# Recognition of a TonB C-terminal domain protein by a nanobody

Target, a TonB C-terminal domain-containing protein from an unclassified Stenotrophomonas: MTSIGKWMLAGLIAGFSPVSMASTDLEAEYVAAIHSSVLANWIAPATLKPGSRCEVKVVQLPGGTIASATATADCEFDEAGKASIEAAVLRAQPLPYRGFESVFQRWMMLTFQVPSR

Starting nanobody (VHH): QVQLAESGGGLVQPGGSLRLSCSASGGFFYNLSFGWYRQAPGKQRELVASISNYFGDKTNYADSVKGRFTISRDNVEKRVYLEMNNLKPEDTAVYYCNANDGDDEYWGQGTQVTVSS

Computed backbone of the complex, before any changes:
């Protein structure tokens, strides 16, 4: 089943990143929270190829409001796929911010992957 | 302002192994994609291997090193590695760590690898 819900549930592409303990752990928690928030809002078109990847430059304001979300030249998605992931970033706003102020990043280069079969 | 420092170079016999390390400080490590480049005397600098930022899981290798070299990253220690196995005289070069955050590119000072009997 290539339904949209499977990809939202399989958002562990960043591996075993959430190991807390230190200031670098807070950074890991921050990036994971943002990545998961976008995945939870992603309605991926059925036409996307399994295993394809898309890198998206996300620019935000303090508080998590999105200034821009742009698929990069390295994105493997078709136009519908690019539009879908860019829209997911916008729907996810405000991105996680409270509790992450000390590690806040105005911009991030996020990568999203269609699960392989 | 990202600063990169390479280590692990040296003299090794053909068929030997080395592990290069690149430490990164400054900037946001999770946004950085990394590459190892090399330059032999009288030749142009060439890409050897690259690895995507934290969110991606893409690696690329020059044909001349596929199956022999492995790039990896350690997000906790903020280091990137190049495991070099079955080294050949033609692998002799200065190896440079490169990082890219989507806007700017950063270079280390280089580490010499010499493969000679």
């Amino acid at each position: 089943m290539t339904s949209i819900g499977k990809w939202m549930l399989a958002g562990l592409i960043a591996g075993f990143s959430p190991v807390s303990m230190a200031s670098t752990d807070l950074e890991a928690e921050y990036v994971a929270a943002i990545h998961s928030s976008v995945l939870a809002n992603w309605i991926a078109p059925a036409t996307l190829k399994p295993g394809s990847r898309c890198e998206v430059k996300v620019v935000q304001l303090p508080g998590g409001t999105i200034a821009s979300a742009t698929a990069t030249a390295d994105c493997e998605f078709d136009e519908a796929g690019k539009a879908s992931i860019e829209a997911a970033v916008l729907r996810a706003q405000p991105l996680p911010y409270r509790g992450f102020e000390s590690v806040f990043q105005r911009w991030m280069m996020l990568t999203f992957q269609v699960p392989s079969r | 302002q990202v600063q990169l420092a390479e280590s692990g170079g040296g003299l090794v016999q053909p068929g030997g192994s080395l592990r290069l390390s690149c430490s990164a400080s400054g900037g946001f490590f999770y946004n950085l994609s990394f590459g190892w480049y090399r330059q032999a005397p009288g030749k142009q600098r060439e890409l050897v291997a690259s690895i995507s930022n934290y969110f991606g899981d893409k690696t690329n290798y020059a044909d001349s090193v596929k199956g022999r070299f492995t790039i990896s990253r350690d997000n906790v220690e903020k280091r990137v590695y190049l495991e070099m196995n079955n080294l050949k005289p033609e692998d002799t070069a200065v190896y440079y760590c490169n990082a890219n955050d989507g806007d700017d590119e950063y270079w280390g000072q280089g580490t010499q690898v010499t493969v000679s009997s």

The site on the target combined a helical face, bearing Glu27, Val31 and His35, with strands carrying Arg53, Lys57 and the stretch from Trp107 to Thr111. The nanobody's CDR1 and CDR2 loops each touched both helix and strands, CDR3 reached target Trp107 and Lys57, and framework Lys78 formed a salt bridge with target Glu27. Residues are numbered sequentially along each chain, without an antibody numbering scheme.

All structures and effects on binding were computed, not measured. Each mutant was made from, and compared with, the best design so far, called the reference.

## 1. Tyr30Val

The CDR1 substitution Tyr30Val made the nanobody much less likely to bind, by the model. The tyrosine had rested against Glu27 and Val31 on the target helix, whereas the mutant could not be placed reliably. Valine is hydrophobic, but was probably too short to cover the same surface.

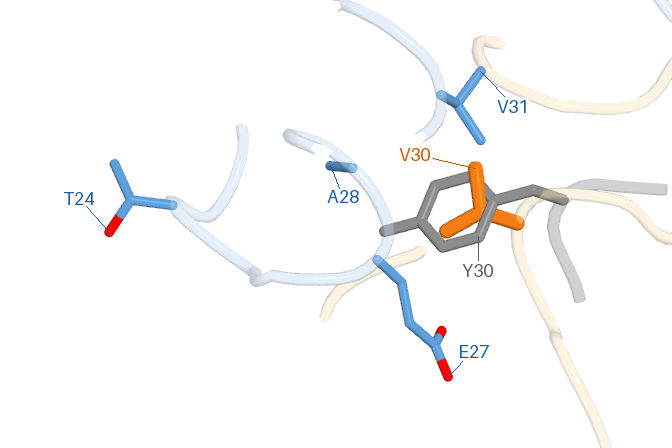
Tyr30Val, with the old side chain in gray, the new one in orange, and target Thr24, Glu27, Ala28 and Val31 in blue. These views use one predicted model apiece and draw its polar contacts as dashes; some don't hold up in repeat predictions, and the text doesn't count them.

## 2. Gly56Gln

Gly56Gln, in CDR2, left the predicted chance of binding about the same and was not kept. Glycine had only grazed target Thr111. Glutamine lay against it and made a backbone hydrogen bond to target Arg53, but binder Asn53 lost its bond to the backbone of target Met109. The gains and the loss may have cancelled.

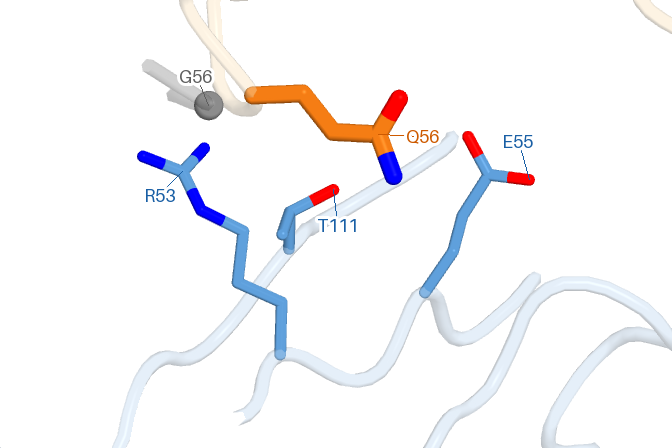
Gly56Gln beside target Arg53, Glu55 and Thr111.

## 3. Asp101Arg

With Asp101Arg in CDR3, the model found binding far less likely. Aspartate had sat against target Trp107, and no dependable complex emerged with arginine. Although arginine can stack on an indole ring, its length or reversed charge apparently did not suit this position.

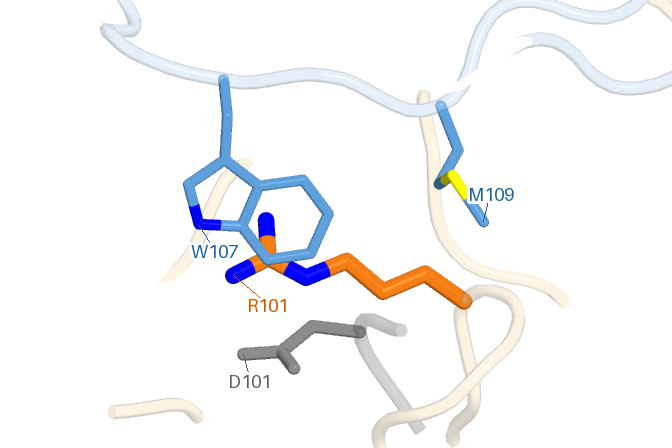
Asp101Arg with target Trp107 and Met109.

## 4. Asn31Val

Asn31Val lowered the modelled likelihood of binding. This CDR1 asparagine had hydrogen-bonded to the target backbone at Trp107 and Met109 while touching Trp107 and Met108. The mutant's placement was uncertain, but a valine side chain cannot form such bonds, which plausibly accounted for the decline.

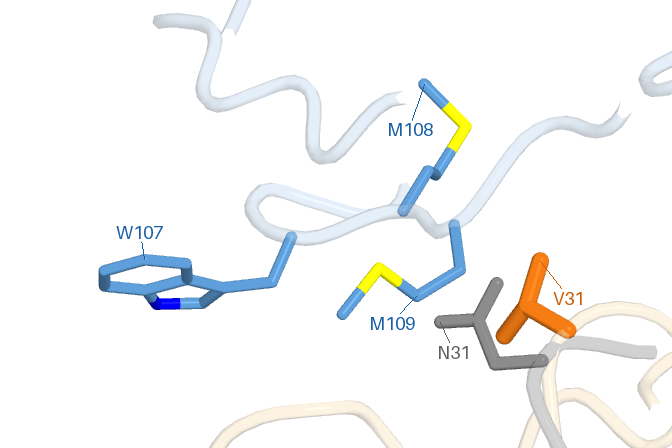
Asn31Val next to target Trp107, Met108 and Met109.

## 5. Asp101Tyr

The Asp101Tyr mutant was less likely to bind than the reference, according to the model. An aromatic ring might have extended the aspartate's contact with target Trp107, yet the prediction settled on no trustworthy arrangement. Together with the arginine result, this suggested a preference for a small or acidic side chain.

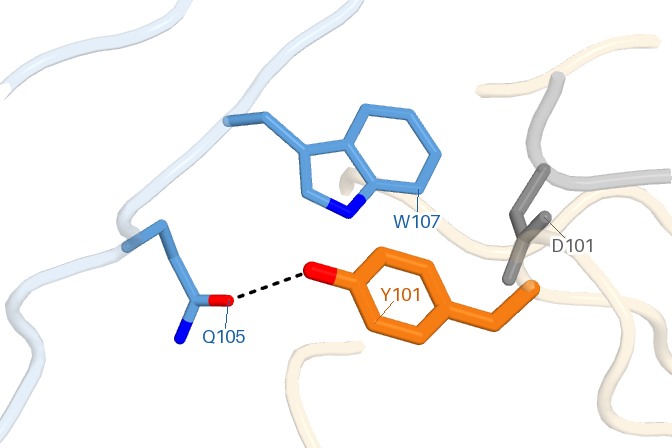
Asp101Tyr near target Gln105 and Trp107.

## 6. Asn31Lys

Binding became much less likely in the model after Asn31Lys. No well-defined interface replaced the asparagine's bonds to the backbone of target Trp107 and Met109. Lysine is polar, but its long side chain only donates hydrogen bonds, and it probably could not imitate a short amide that also accepts them.

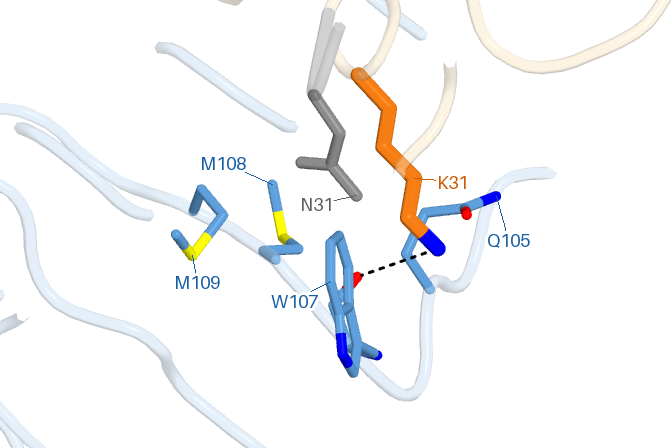
Asn31Lys with target Gln105, Trp107, Met108 and Met109.

## 7. Tyr30Gln

Tyr30Gln sharply reduced the predicted chance of binding. The ring that had covered target Glu27 and Val31 was gone, and the nanobody's position became unclear. Glutamine offers more reach than valine and can form hydrogen bonds, but neither property seemed to replace a broad aromatic face.

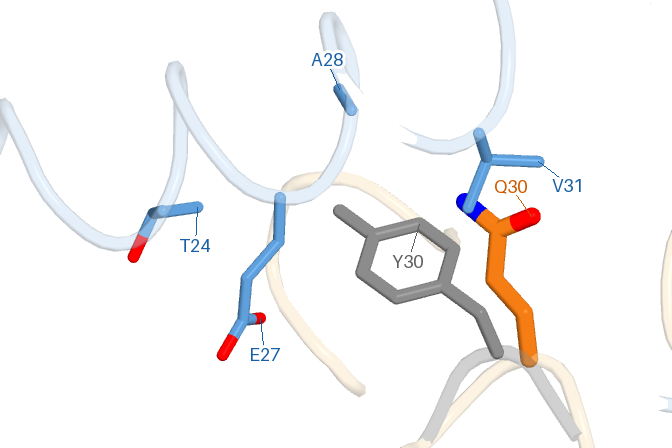
Tyr30Gln alongside target Thr24, Glu27, Ala28 and Val31.

## 8. Phe28Met

The model rated the CDR1 mutant Phe28Met less likely to bind. Phenylalanine had contacted target Glu27, Val31, Gln105 and Met108. Methionine kept the first three and exchanged Met108 for the target's own Tyr30.

CDR3 contacts changed too: binder Gly102 gained a backbone hydrogen bond to target Lys57, and binder Asp103 replaced Asp101 against target Trp107. A flexible chain may have bridged helix and strand less well than the rigid ring.

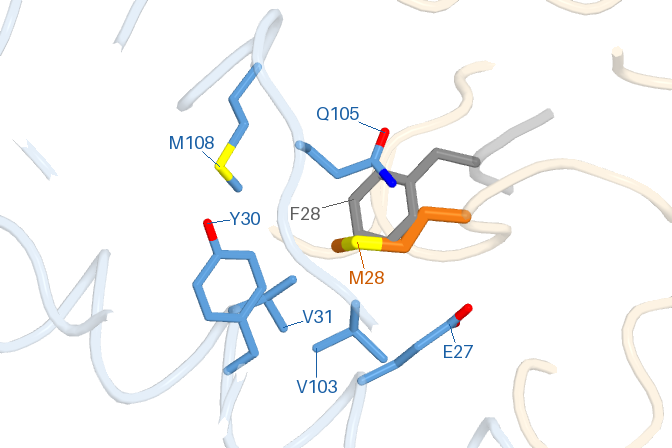
Phe28Met among target Glu27, Tyr30, Val31, Val103, Gln105 and Met108.

## 9. Tyr30Ile

Tyr30Ile left the nanobody far less likely to bind in the prediction. Where tyrosine had leaned on target Glu27 and Val31, isoleucine gave no credible bound structure. Two aliphatic residues and an amide had now fared alike, pointing to a need for the tyrosine's size and shape beyond simple hydrophobicity.

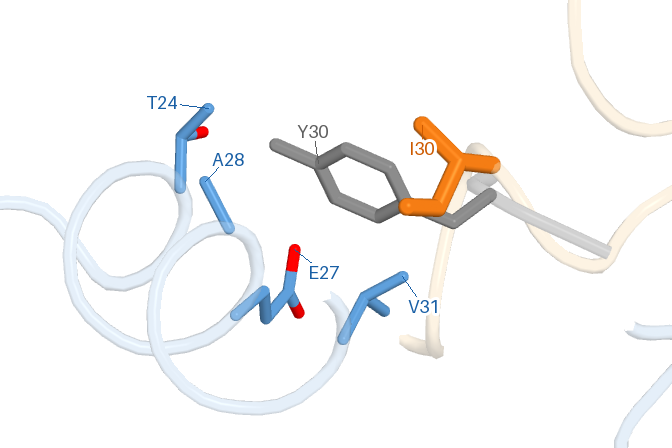
Tyr30Ile with target Thr24, Glu27, Ala28 and Val31.

## 10. Asn31Asp

For Asn31Asp, the computed likelihood of binding fell steeply. The mutant's contacts could not be assigned with confidence. Aspartate has nearly the shape of asparagine, but carries a charge and lacks the amide donor. Pairing with the target backbone at Trp107 and Met109 therefore seemed to require the neutral amide itself.

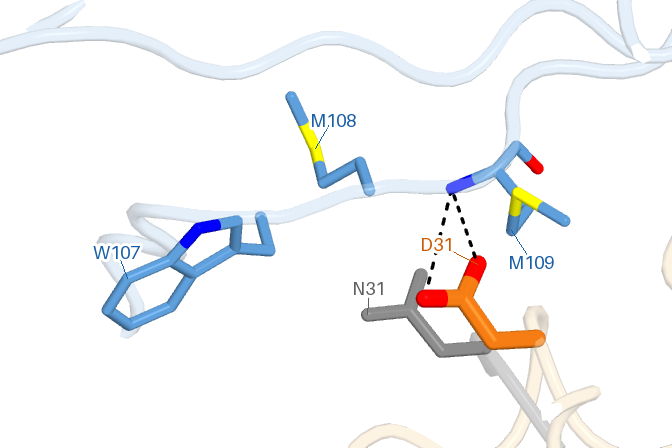
Asn31Asp beside target Trp107, Met108 and Met109.

## 11. Phe28Asp

Phe28Asp was judged by the model to be much less likely to bind. It removed the ring lying against target Val31 and Met108, and no reliable complex was found. A carboxylate would be costly to bury there and might also have been repelled by target Glu27.

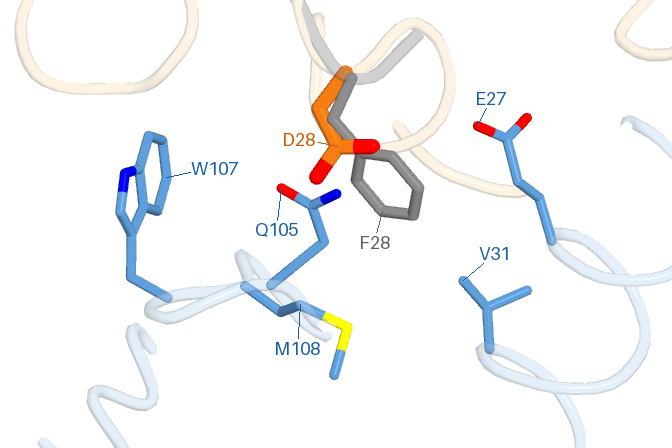
Phe28Asp, laid onto the reference's pose, with target Glu27, Val31, Gln105, Trp107 and Met108.

## 12. Phe28Ser

The chance of binding dropped with Phe28Ser, by the model, though less than with aspartate. The bound arrangement was again doubtful. Serine was presumably too small to span target Glu27, Val31, Gln105 and Met108 as phenylalanine had. The starting design remained the reference.

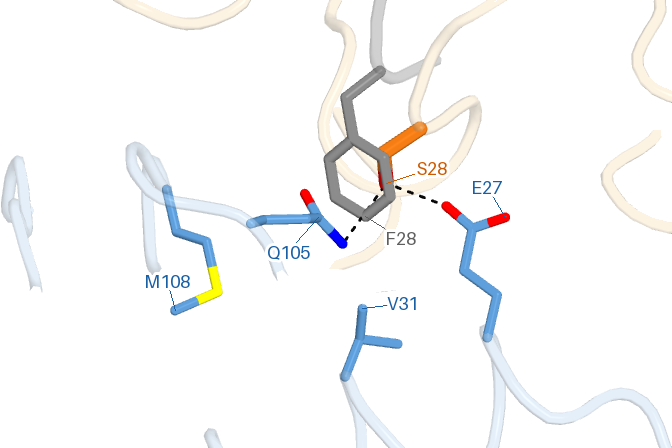
Phe28Ser near target Glu27, Val31, Gln105 and Met108.

## 13. Gly56Asn

Gly56Asn was about as likely to bind as the reference in the model, so glycine stayed. In place of a marginal touch on target Thr111, asparagine contacted both Thr111 and Arg53, hydrogen-bonding to the arginine through backbone and side chain. The added contacts did not explain the unchanged outcome.

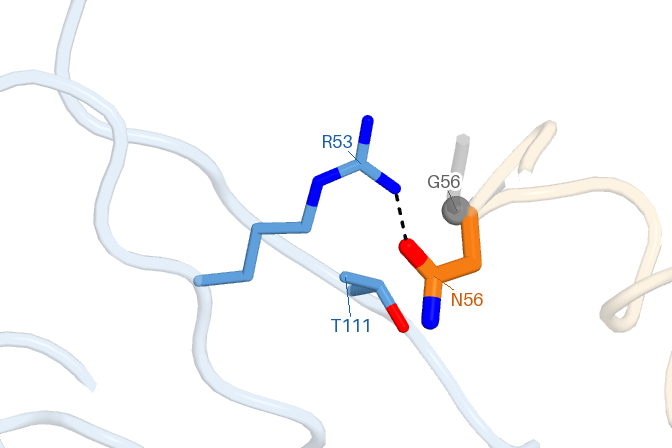
Gly56Asn with target Arg53 and Thr111.

## 14. Phe55Leu

The CDR2 substitution Phe55Leu made binding much more likely, by the model, and this mutant became the reference. Phenylalanine had contacted target Val31, His35, Leu110 and Thr111, whereas leucine lay along the strand at Thr111 and Gln113.

The neighbouring binder residue, Tyr54, took over target His35 and Leu110 and gained a hydrogen bond to the backbone of Thr111. The benefit was probably indirect: a smaller side chain made room for a neighbour that could both fill the space and form a hydrogen bond.

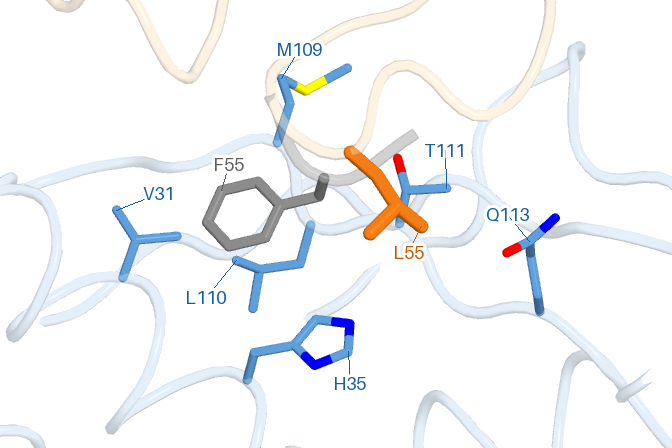
Phe55Leu among target Val31, His35, Met109, Leu110, Thr111 and Gln113.

## 15. Asn53Tyr

Adding Asn53Tyr to the new reference made predicted binding less likely. Asparagine had hydrogen-bonded to target Thr111 and the backbone of Met109, while tyrosine simply rested on target Glu55 and Met109. Binder Tyr54 also lost target Leu110 and its bond to the Thr111 backbone, and binder Leu55 lost target Gln113. The bulky ring seemed to unseat its neighbours.

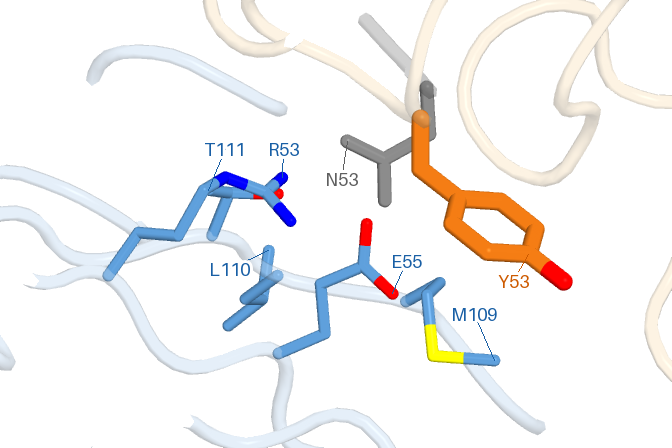
Asn53Tyr with target Arg53, Glu55, Met109, Leu110 and Thr111.

## 16. Tyr54Ile

Tyr54Ile brought a large fall in the modelled chance of binding. Isoleucine touched target Leu110 and Thr111, but gave up the tyrosine's contacts with Val31 and His35 and its bond to the Thr111 backbone. Binder Leu55 and Asp57 both parted from target Gln113. A short, purely aliphatic side chain apparently could not anchor the loop.

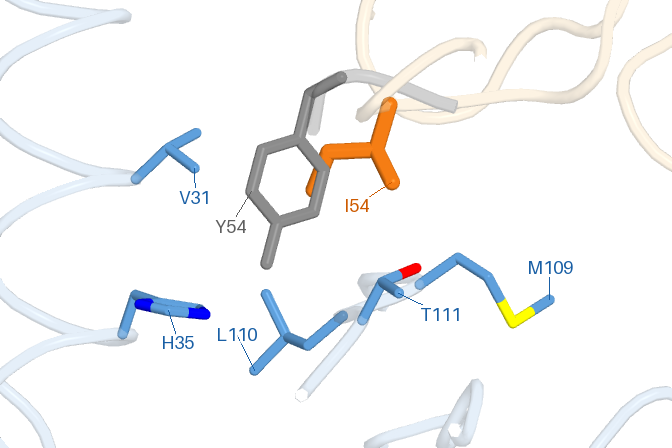
Tyr54Ile beside target Val31, His35, Met109, Leu110 and Thr111.

## 17. Tyr54His

The Tyr54His mutant was more likely to bind, in the model's estimate, and the substitution was carried forward with Phe55Leu. Histidine retained target His35, Leu110 and the bond to the Thr111 backbone, though not Val31. Binder Asn53 lost its hydrogen bonds to target Met109 and Thr111. A smaller polar ring may have fitted more comfortably, but the contacts alone did not account for the gain.

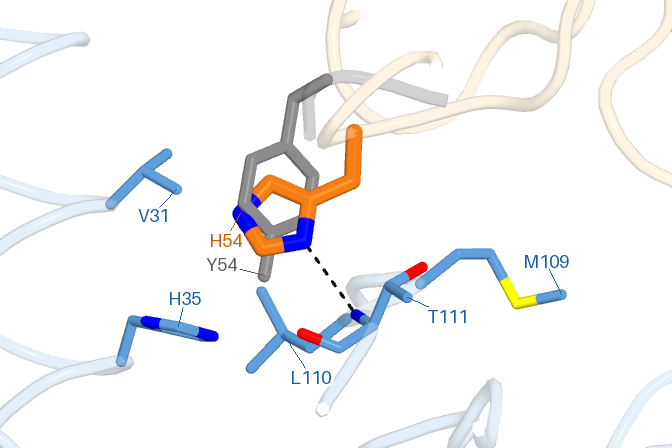
Tyr54His with target Val31, His35, Met109, Leu110 and Thr111.

## 18. Asp103Gln

Asp103Gln, in CDR3, made no appreciable difference to the predicted likelihood of binding and was set aside. The aspartate had formed a salt bridge with target Lys57 in the starting design, but scarcely reached it in this reference. Glutamine merely brushed target Lys57 and Trp107, and the lost charge appeared to matter little.

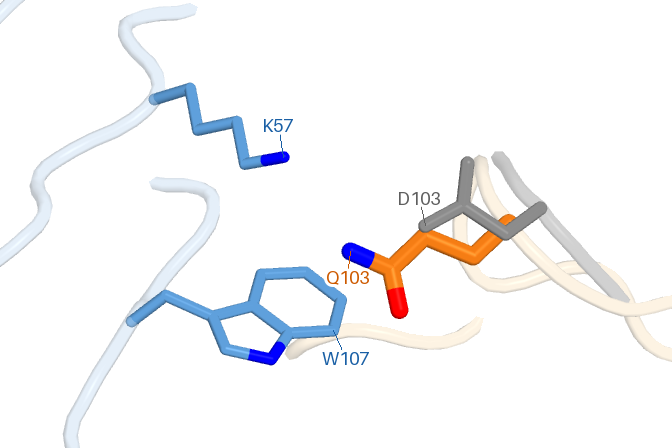
Asp103Gln near target Lys57 and Trp107.

## 19. Asn53Ser

Asn53Ser raised the modelled likelihood of binding and was retained. Serine preserved the hydrogen bond that asparagine made to target Glu55 in the reference, and binder Ser52 gained one to target Arg53. The shorter side chain may have let CDR2 settle more closely on the strand.

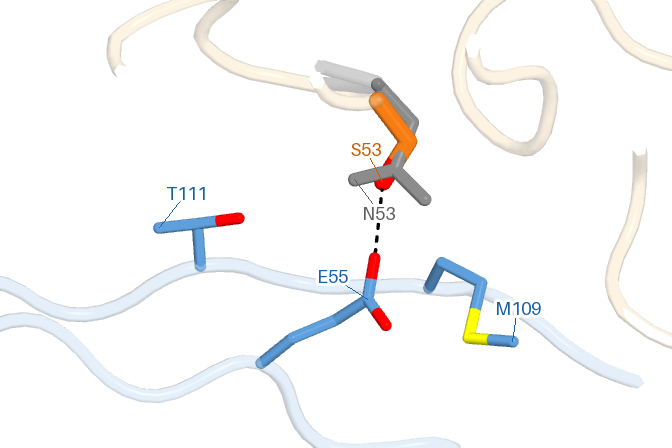
Asn53Ser with target Glu55, Met109 and Thr111.

## The resulting design

The best design overall was Asn53Ser/Tyr54His/Phe55Leu, altered at three consecutive CDR2 positions. By the model it was far more likely to bind than the starting nanobody, and its interface was predicted with confidence.

Final sequence: QVQLAESGGGLVQPGGSLRLSCSASGGFFYNLSFGWYRQAPGKQRELVASISSHLGDKTNYADSVKGRFTISRDNVEKRVYLEMNNLKPEDTAVYYCNANDGDDEYWGQGTQVTVSS

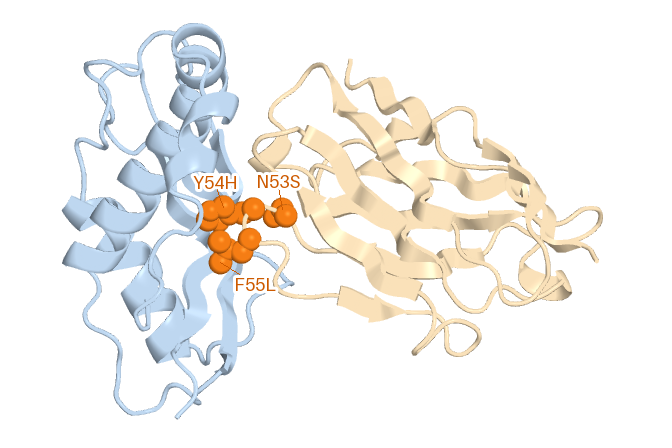
The whole final complex, with the target in pale blue, the nanobody in pale orange and the substituted side chains as orange spheres.

## What the target asks of a binder

In CDR1, the predictions favored aromatic rings at positions 28 and 30, gathered around target Val31, and asparagine at 31, bonded to the target backbone at Trp107 and Met109. Every replacement tried at these positions made predicted binding less likely, even the similarly shaped aspartate at 31.

In CDR2, they favored a small polar residue at 53 facing target Glu55, a hydrogen-bonding ring at 54, and leucine over phenylalanine at 55. In the final complex, binder His54 bonded to the backbone of target Thr111 and touched His35, Leu110 and, once more, Val31, while binder Leu55 covered target Thr111 and Gln113.

Around this core, binder Asp57, Lys58, Lys78 and Asp103 formed salt bridges with target Arg53, Asp74, Glu27 and Lys57, respectively. Only Asp103 was varied, and like Gly56 it tolerated an amide without benefit. The predictions argued against large residues at binder positions 53 and 101, an aliphatic residue at 54, and the loss of either CDR1 ring at 28 and 30 or the amide at 31.